# Mutating an antibody Fv against 60S ribosomal protein L31

The target, eukaryotic 60S ribosomal protein L31: MPAQTPKTTKTGEKKKSTRQLTGVELTVHVAKLIHKVSFKQRAPRAVKEIKKLATQRFKTSDVRLEPKLNKHIWSKGIKGCPTRIRVKMQRKRNEDEDAKEKFYTLVSHVPVPTFTGLLTASSFD

The starting heavy and light variable domains: VH: QVQLKESGPGILQPSQTLSLTCSFSGFSLSDSNMGVSWIRQPSGKGLEWLAHIWNDDFKEYNPSLKSRLKISKDTSNNQVFLKITSVDTADTATYYCVQNSGEYWGQGTSVTVSS VL: DIVLTQSPGSLAVSLGQRATISCRASESVIEYGYDELHWYQQKPGQPPKLLIYRASTRESGIPDRFSGSGSRTDFTLTINPVEADDVATYYCQQDKGDTSTFGAGTKLEIK

Predicted starting complex, target first:
């Protein structure tokens, strides 16, 4: 099913409201994101590309990586970053009333014993 | 400098198992984001992707051949292996091993399955 | 499986002219915002050589006369001007997701 506009209380009410993507859990194939990137730039580039993926999915410019995810991305030291990372992306309401956007996207690490057979899982309002 | 070289039996008979070895230098599968593919080409015909193995041991197979294919690696010796079970004449081809996204190719090894 | 359809199957081009080779995918090859569509040149008796990756990025050492364009499902390799050294078979490849496929190839000859 195609993605739907943000769910609203209809006047309407919710009986026929369009669903809004609120979360995604997926495996990021980091090696493809950082293809041909120099050794020293791999972890910074992986962070940038993961943020770009989140912006593409949730249409938010404000993307925040949970500290544990950031630590995991850098865990291979100066020689590179993990080849694959399972992540969860969640739409969150921005509590700052002066923020340009009402929502931001939080990206967190999902530790897994294997990546084999894992599929993308989406959540909606 | 990256180099890859394939080795195999040259000739084998139907129903046997084809075993191929890719020996490489200039990179290591202990490095993040590295992988090796196997690709074959029958004489005068197109290219067919067979399998890929990543440094994290994640394996990808051509779905139409998956039941007959096994890819593996020996990281410390810079080798990748491919086995193809139950061969027949349709498996006659030149077999290549290839770094990552096609940046470097071996010269290929010819395999003939005699009738 | 994503099927790649190349056209034409072969073409003959005069030296100095433009050659255009098409590759059409049965579904989008976009992954992580990139077109995972690549072009190779194969001369007789040699392994394939990567020319263009991700639709339009030339591999190191590839002359400017090779260029790639297109997105999503429709892609073009352009050789301009064609030189004698360009006699070869050209393949497109996609590696979106966990599998990869090649087009059937396009043979370029000089008139």
């Amino acid at each position: 099913m195609p993605a739907q506009t943000p769910k609203t209380t209809k006047t309407g009410e919710k009986k026929k409201s369009t669903r809004q993507l609120t979360g995604v859990e997926l495996t990021v194939h980091v090696a493809k994101l950082i293809h041909k990137v120099s050794f020293k730039q791999r972890a910074p580039r992986a962070v940038k590309e993961i943020k770009k993926l989140a912006t593409q999915r949730f249409k938010t410019s404000d993307v925040r990586l949970e500290p544990k995810l950031n630590k995991h991305i850098w865990s291979k030291g100066i020689k590179g970053c993990p080849t694959r990372i399972r992540v969860k992306m969640q739409r969150k309401r921005n509590e700052d009333e002066d923020a340009k956007e009402k929502f931001y996207t939080l990206v967190s690490h999902v530790p897994v014993p294997t990546f084999t057979g894992l599929l993308t899982a989406s959540s909606f309002d | 400098q990256v180099q890859l070289k394939e080795s195999g039996p040259g000739i084998l008979q139907p129903s046997q198992t084809l075993s191929l070895t890719c020996s490489f230098s200039g990179f290591s599968l202990s490095d993040s984001n590295m992988g090796v593919s196997w690709i074959r080409q029958p004489s005068g015909k197109g290219l067919e992707w067979l399998a890929h193995i990543w440094n994290d041991d994640f394996k990808e197979y051509n779905p139409s051949l998956k039941s007959r294919l096994k890819i593996s690696k020996d990281t410390s010796n810079n080798q990748v292996f491919l086995k193809i079970t139950s061969v027949d004449t349709a498996d006659t081809a030149t077999y290549y091993c290839v770094q990552n996204s096609g940046e470097y190719w071996g010269q290929g090894t010819s395999v003939t399955v005699s009738s | 499986d994503i099927v790649l359809t190349q056209s034409p199957g072969s073409l003959a081009v005069s030296l100095g002219q433009r050659a255009t080779i098409s590759c059409r995918a049965s579904e989008s090859v976009i992954e992580y915002g990139y077109d995972e569509l690549h072009w190779y040149q194969q001369k007789p008796g040699q392994p394939p050589k990567l020319l263009i990756y991700r639709a339009s990025t030339r591999e190191s050492g590839i002359p400017d006369r090779f260029s790639g364009s297109g997105s999503r499902t429709d892609f073009t390799l352009t050789i301009n001007p064609v030189e004698a050294d360009d006699v070869a078979t050209y393949y497109c490849q996609q590696d979106k997701g966990d599998t990869s496929t090649f087009g059937a190839g396009t043979k370029l000859e000089i008139k």

Every structure here was computed, and every verdict on binding was inferred from those models, with nothing measured. Antibody residues carry H: or L: for the heavy or light chain and are numbered sequentially along each chain. Target residues have no prefix.

The site was rich in positive charge. A strand bearing His29 led into a short helix, Ala31 to Ile34, followed by His35 and Lys36 in a loop. Nearby, a loop containing Cys81 and Thr83 ran into a strand bearing Arg84. In the starting model, the heavy chain covered Thr83 and Arg84, while the light chain gathered around Lys32 and Lys36.

## Round 1: glycine at H:33 and glutamate at H:54

Glycine in place of H:Asn33, together with glutamate in place of H:Trp54, was predicted to leave binding about the same, so the starting design was kept.

In CDR-H1, the asparagine had rested against Ala31 and Ile34, whereas glycine only grazed Ala31 and Thr83. In CDR-H2, the tryptophan had lain across His29, Ala31 and Arg84, and glutamate instead formed a hydrogen bond to His29 and a salt bridge with Arg84. L:Asp98 also paired with Arg84, while H:Asp56 lost its hold on Thr83 and Arg84. The new polar contacts may have offset the losses.

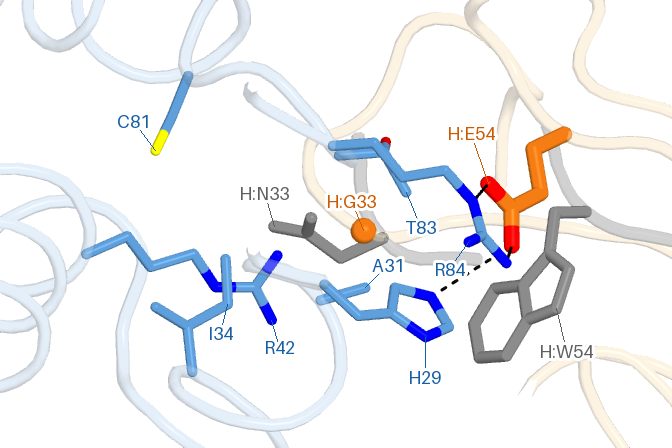
Glutamate in place of H:Trp54 and glycine in place of H:Asn33 near His29, Ala31, Thr83 and Arg84, with old side chains gray, new ones orange and target residues blue. Dashes in these pictures mark polar contacts in a single prediction; some don't hold up in repeat predictions, and the text doesn't count them.

## Round 2: arginine at H:33 and glutamate at H:56

Arginine in place of H:Asn33 and glutamate in place of H:Asp56 were together predicted to weaken binding greatly.

The asparagine had sat against the short helix, and the CDR-H2 aspartate had touched Thr83 and formed a salt bridge with Arg84. The variant could not be placed reliably on the target, so its contacts were unknown. Arginine brought bulk and positive charge toward a basic surface, and glutamate lengthened the acidic side chain. Either could have been responsible.

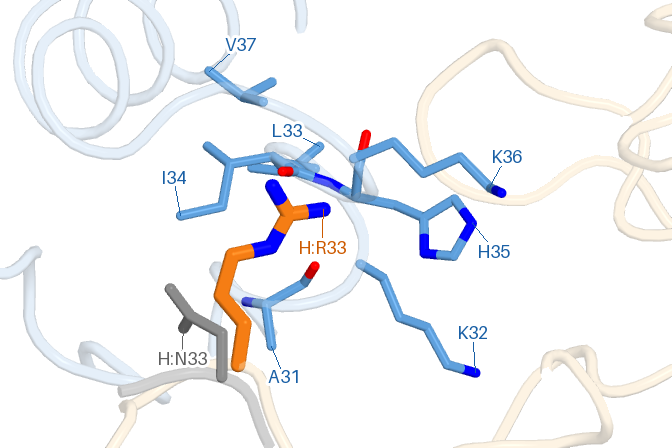
Arginine in place of H:Asn33 near Ala31, Ile34 and His35, with the variant laid onto the earlier design's pose.

## Round 3: methionine at H:101

With methionine in place of H:Ser101, predicted binding was essentially unchanged, and the mutation was not kept.

This CDR-H3 serine had only brushed His35. The longer methionine settled against both Lys32 and His35, but the added contact brought no evident benefit.

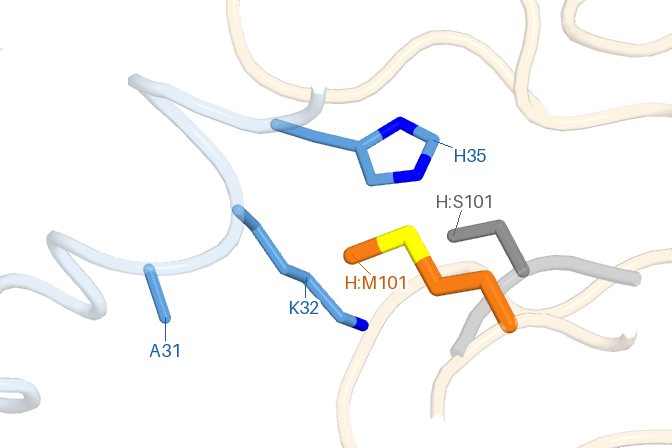
Methionine in place of H:Ser101 beside Ala31, Lys32 and His35.

## Round 4: glutamate at L:32

Glutamate in place of L:Tyr32 was predicted to weaken binding.

The CDR-L1 tyrosine had nestled among His29, Lys32, Leu33 and Leu53 and made a hydrogen bond to the His29 backbone. The model gave no trustworthy placement for the variant. An acid might seem to suit a basic target, but this patch was partly hydrophobic and probably needed the broad face of the ring.

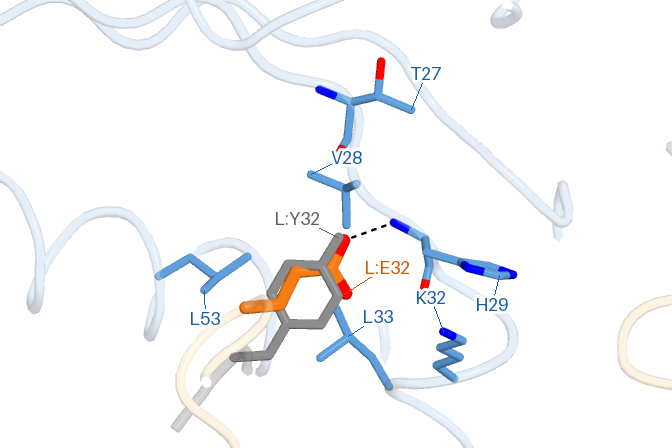
Glutamate in place of L:Tyr32 near His29, Lys32, Leu33 and Leu53.

## Round 5: glutamate at H:56 and aspartate at L:34

Combining glutamate in place of H:Asp56 with aspartate in place of L:Tyr34 was predicted to weaken binding sharply.

The mutations altered the salt-bridge partner of Arg84 and replaced a CDR-L1 tyrosine at the fringe of Glu49. How the variant would sit was uncertain, though an aspartate near Glu49 could have been repelled. Glutamate at H:56 had now appeared in two poor pairs, which cast suspicion on it without isolating its effect.

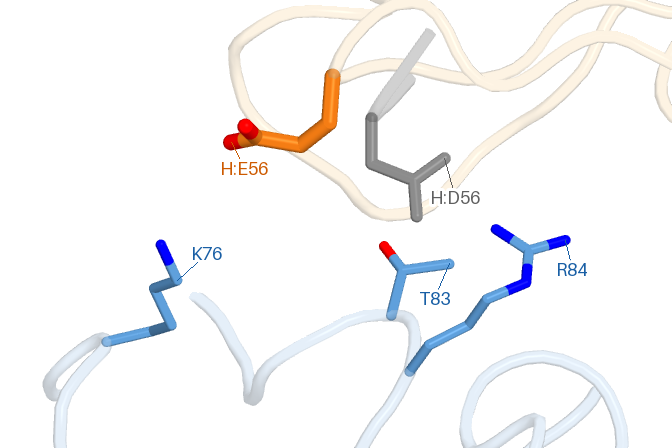
Glutamate in place of H:Asp56 near Lys76, Thr83 and Arg84, with the variant laid onto the earlier design's pose.

## Round 6: serine at L:95

Serine in place of L:Asp95 was predicted to strengthen binding greatly, and this variant became the best design so far.

Both residues made a hydrogen bond to Lys32 through their own backbone, so the contacts did not explain the gain. One possibility was that a small, neutral side chain helped CDR-L3 hold its shape.

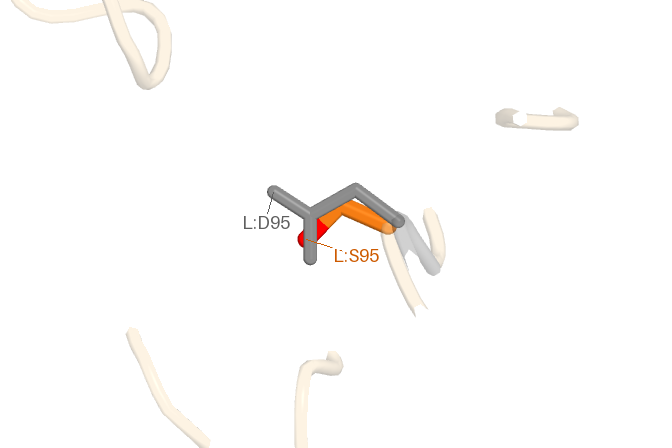
Serine in place of L:Asp95, with no target residue close enough to be drawn.

## Round 7: phenylalanine at H:54

Phenylalanine in place of H:Trp54 was predicted to weaken binding severely relative to the serine-bearing design.

The tryptophan had spanned His29, Ala31 and Arg84, and the variant had no dependable binding geometry. Phenylalanine offered less surface than tryptophan and could not make the polar contacts that glutamate had made in round 1, so it may have lacked either way of holding this patch.

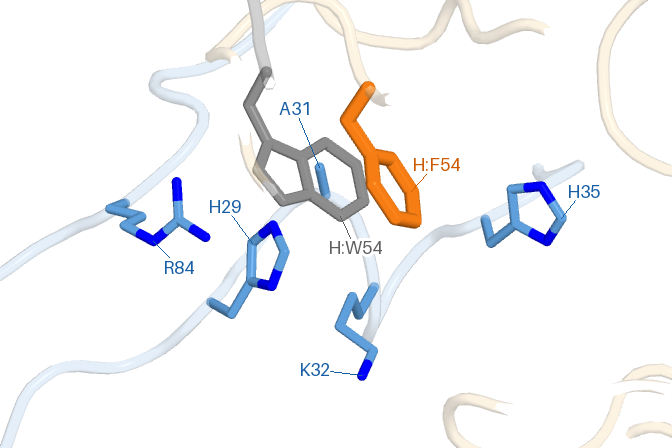
Phenylalanine in place of H:Trp54 near His29, Ala31 and Arg84.

## Round 8: aspartate at H:55

Aspartate in place of H:Asn55 was predicted to strengthen binding, and it joined L:Ser95 in the best design so far.

The aspartate preserved this CDR-H2 position's hydrogen bond to Thr83. H:Trp54 now also reached Thr83, as did a hydrogen bond from the H:Asn33 backbone. Adding negative charge without changing shape plausibly suited the basic surroundings and let the loops settle closer.

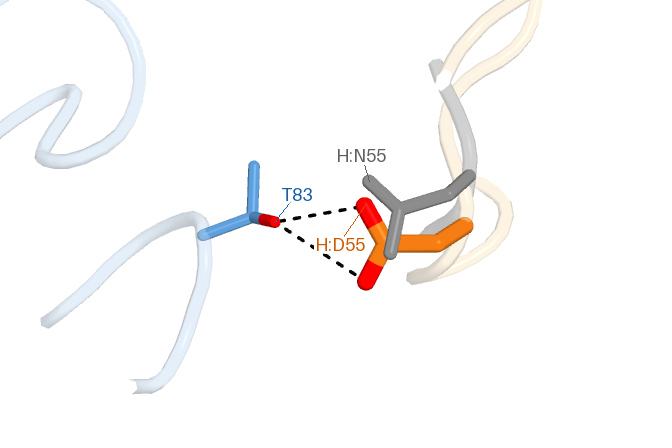
Aspartate in place of H:Asn55 beside Thr83.

## Round 9: glutamate at H:58 and arginine at H:101

Glutamate in place of H:Phe58, paired with arginine in place of H:Ser101, was predicted to weaken binding.

In CDR-H2, the phenylalanine had leaned on Arg84 and Phe115. Glutamate kept those contacts and added hydrogen bonds to Thr116 and the Phe115 backbone. The arginine only skimmed Lys32 and His35, much as serine had skimmed His35. Losing the ring or bringing positive charge near Lys32 may have outweighed the new bonds, but the two effects could not be separated.

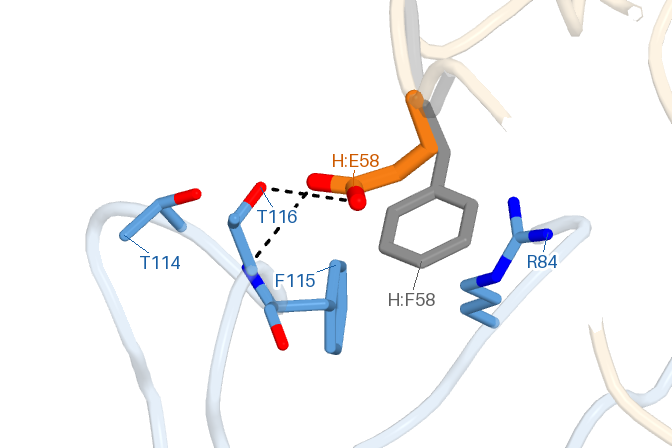
Glutamate in place of H:Phe58 near Arg84, Phe115 and Thr116.

## Round 10: isoleucine at H:33

Binding was predicted to weaken with isoleucine in place of H:Asn33.

In the best design so far, this asparagine touched Ala31 and made hydrogen bonds to Arg42, Thr83 and the Cys81 backbone. Isoleucine lay against Ala31, Ile34, Arg42 and Thr83 but formed no hydrogen bonds. A branched hydrocarbon was probably a poor match for these polar neighbors.

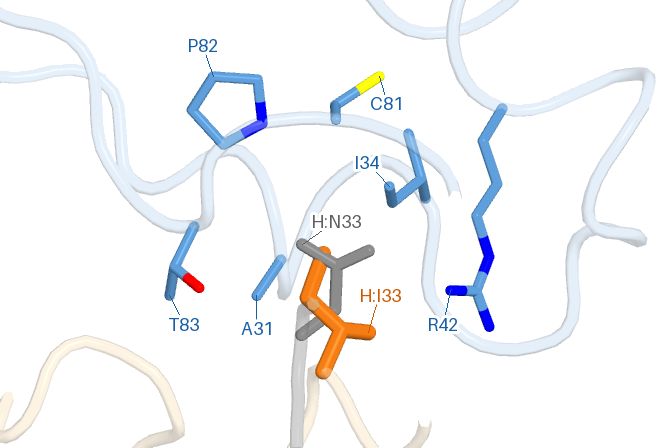
Isoleucine in place of H:Asn33 among Ala31, Ile34, Arg42, Cys81 and Thr83.

## Round 11: serine at L:32

Serine in place of L:Tyr32 was predicted to weaken binding.

It made only glancing contact with Leu33, Leu53 and Gln56, losing the tyrosine's close fit and its bond to the His29 backbone. A new hydrogen bond from L:Tyr34 to Glu49 did not compensate. Together with round 4, this suggested that the position needed the ring, since neither an acid nor a small hydroxyl sufficed.

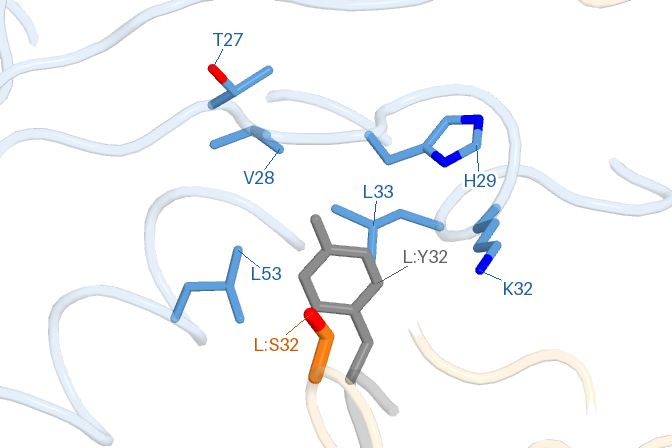
Serine in place of L:Tyr32 near His29, Lys32, Leu33 and Leu53.

## Round 12: asparagine at H:56

On its own, asparagine in place of H:Asp56 was predicted to weaken binding drastically.

The aspartate had contacted Thr83 and paired with Arg84, whereas the variant's position on the target was left unresolved. Asparagine has nearly the same shape but no charge, so the salt bridge was the likely loss. Round 1 had tolerated losing that bridge, but there other acids had taken over Arg84.

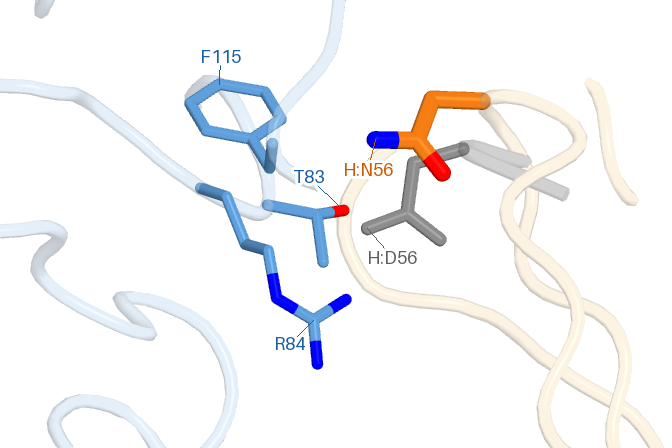
Asparagine in place of H:Asp56 near Thr83, Arg84 and Phe115.

## Round 13: threonine at H:32

Threonine in place of H:Ser32 made little difference to predicted binding and was not carried forward.

This CDR-H1 serine had made a hydrogen bond to the Cys81 backbone. Threonine, with its extra methyl group, rested against Lys76 and Cys81 instead, apparently an even trade.

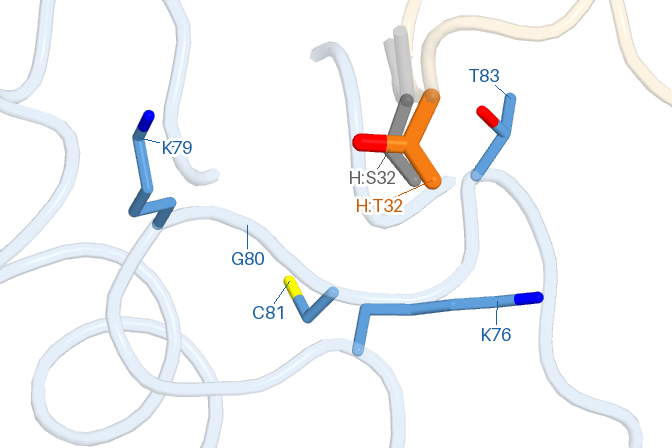
Threonine in place of H:Ser32 near Lys76, Cys81 and Thr83.

## Round 14: tyrosine at H:33

Tyrosine in place of H:Asn33 was predicted to weaken binding.

The ring spread over Val30, Ala31, Ile34, Arg42, Cys81 and Thr83. The hydrogen bonds involving a backbone survived, but asparagine's side-chain bonds to Arg42 and Thr83 did not. Although L:Arg54 gained contact with His35, H:Trp54 slipped off Thr83 and L:Glu31 lost close contact with Lys32. Given the results with glycine, arginine and isoleucine, this position seemed ill suited to added bulk.

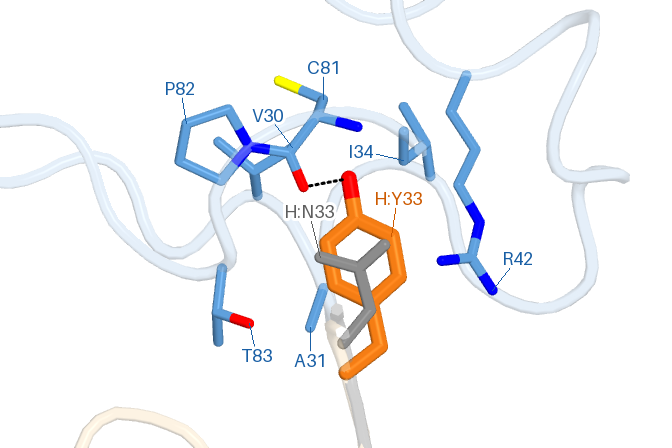
Tyrosine in place of H:Asn33 among Val30, Ala31, Ile34, Arg42, Cys81 and Thr83.

## Round 15: leucine at H:34 and phenylalanine at L:36

Leucine in place of H:Met34 and phenylalanine in place of L:Glu36 were together predicted to strengthen binding, and both were kept.

The CDR-H1 methionine had scarcely reached Thr83, and leucine made no consistent contact. In CDR-L1, the glutamate had not engaged the target, whereas phenylalanine lay against Lys32, whose long hydrocarbon stem can suit a ring. H:Asp31 gained a salt bridge with Lys76 and L:Tyr34 reached Leu33. Meanwhile, H:Asn33 lost its Ala31 contact and its backbone bond to Thr83, and H:Trp54 left Thr83. Neither mutation was tried alone, so the credit belonged to the pair.

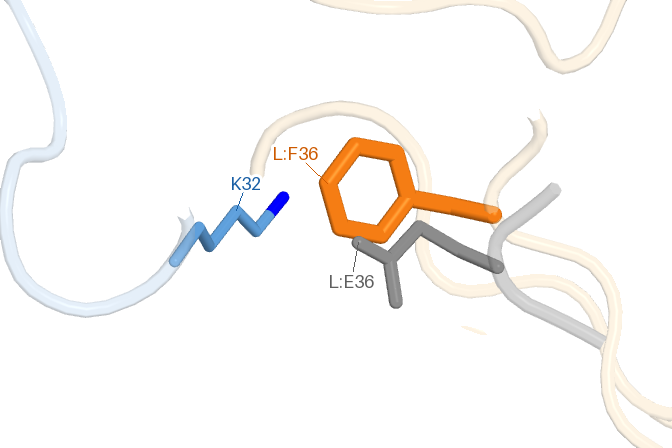
Phenylalanine in place of L:Glu36 beside Lys32.

## The final design

The best design overall came from round 15: VH: QVQLKESGPGILQPSQTLSLTCSFSGFSLSDSNLGVSWIRQPSGKGLEWLAHIWDDDFKEYNPSLKSRLKISKDTSNNQVFLKITSVDTADTATYYCVQNSGEYWGQGTSVTVSS VL: DIVLTQSPGSLAVSLGQRATISCRASESVIEYGYDFLHWYQQKPGQPPKLLIYRASTRESGIPDRFSGSGSRTDFTLTINPVEADDVATYYCQQSKGDTSTFGAGTKLEIK

It carried H:Leu34, H:Asp55, L:Phe36 and L:Ser95. Its interface was modelled with confidence, and it was predicted to bind much more strongly than the starting design.

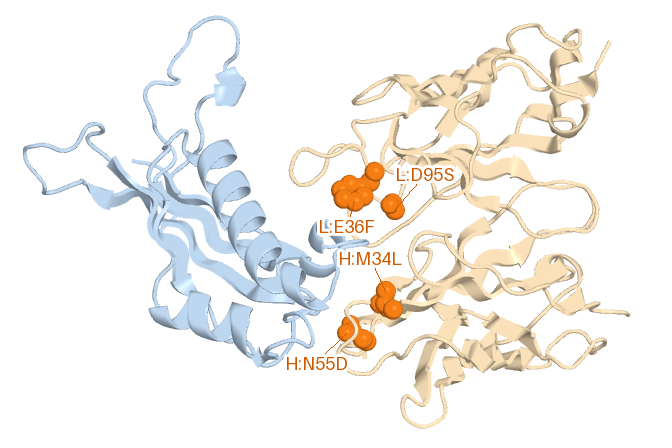
The final complex, with the target pale blue, the binder pale orange and the side chains that differ from the start as orange spheres.

## What this target wants from a binder

The predictions favored acids facing the target's basic residues. The clearest cases were aspartate at H:56 for Arg84 and aspartate at H:55 beside Thr83. The final model also paired H:Glu60 with Arg84, H:Asp31 with Lys76, L:Glu31 with Lys32 and L:Glu59 with Lys36, although these positions were never varied.

They also favored large rings on either side of His29: H:Trp54 toward Ala31 and Arg84, and L:Tyr32 toward Leu33 and Leu53. H:33 did well with a compact asparagine that could bond to Arg42, Cys81 and Thr83. Around Lys32, the favored arrangement combined backbone hydrogen bonds from CDR-L3, a small neutral serine at L:95 and phenylalanine at L:36, the last tested only alongside H:Leu34.

The changes to avoid were bulk at H:33, loss of charge at H:56, phenylalanine at H:54 and loss of the ring at L:32. Glutamate at H:56 and added arginines appeared only in pairs, but every such pair was predicted to weaken binding. Neither extra negative charge nor extra contact was enough by itself, and the predictions favored side chains whose size and polarity matched their particular patch.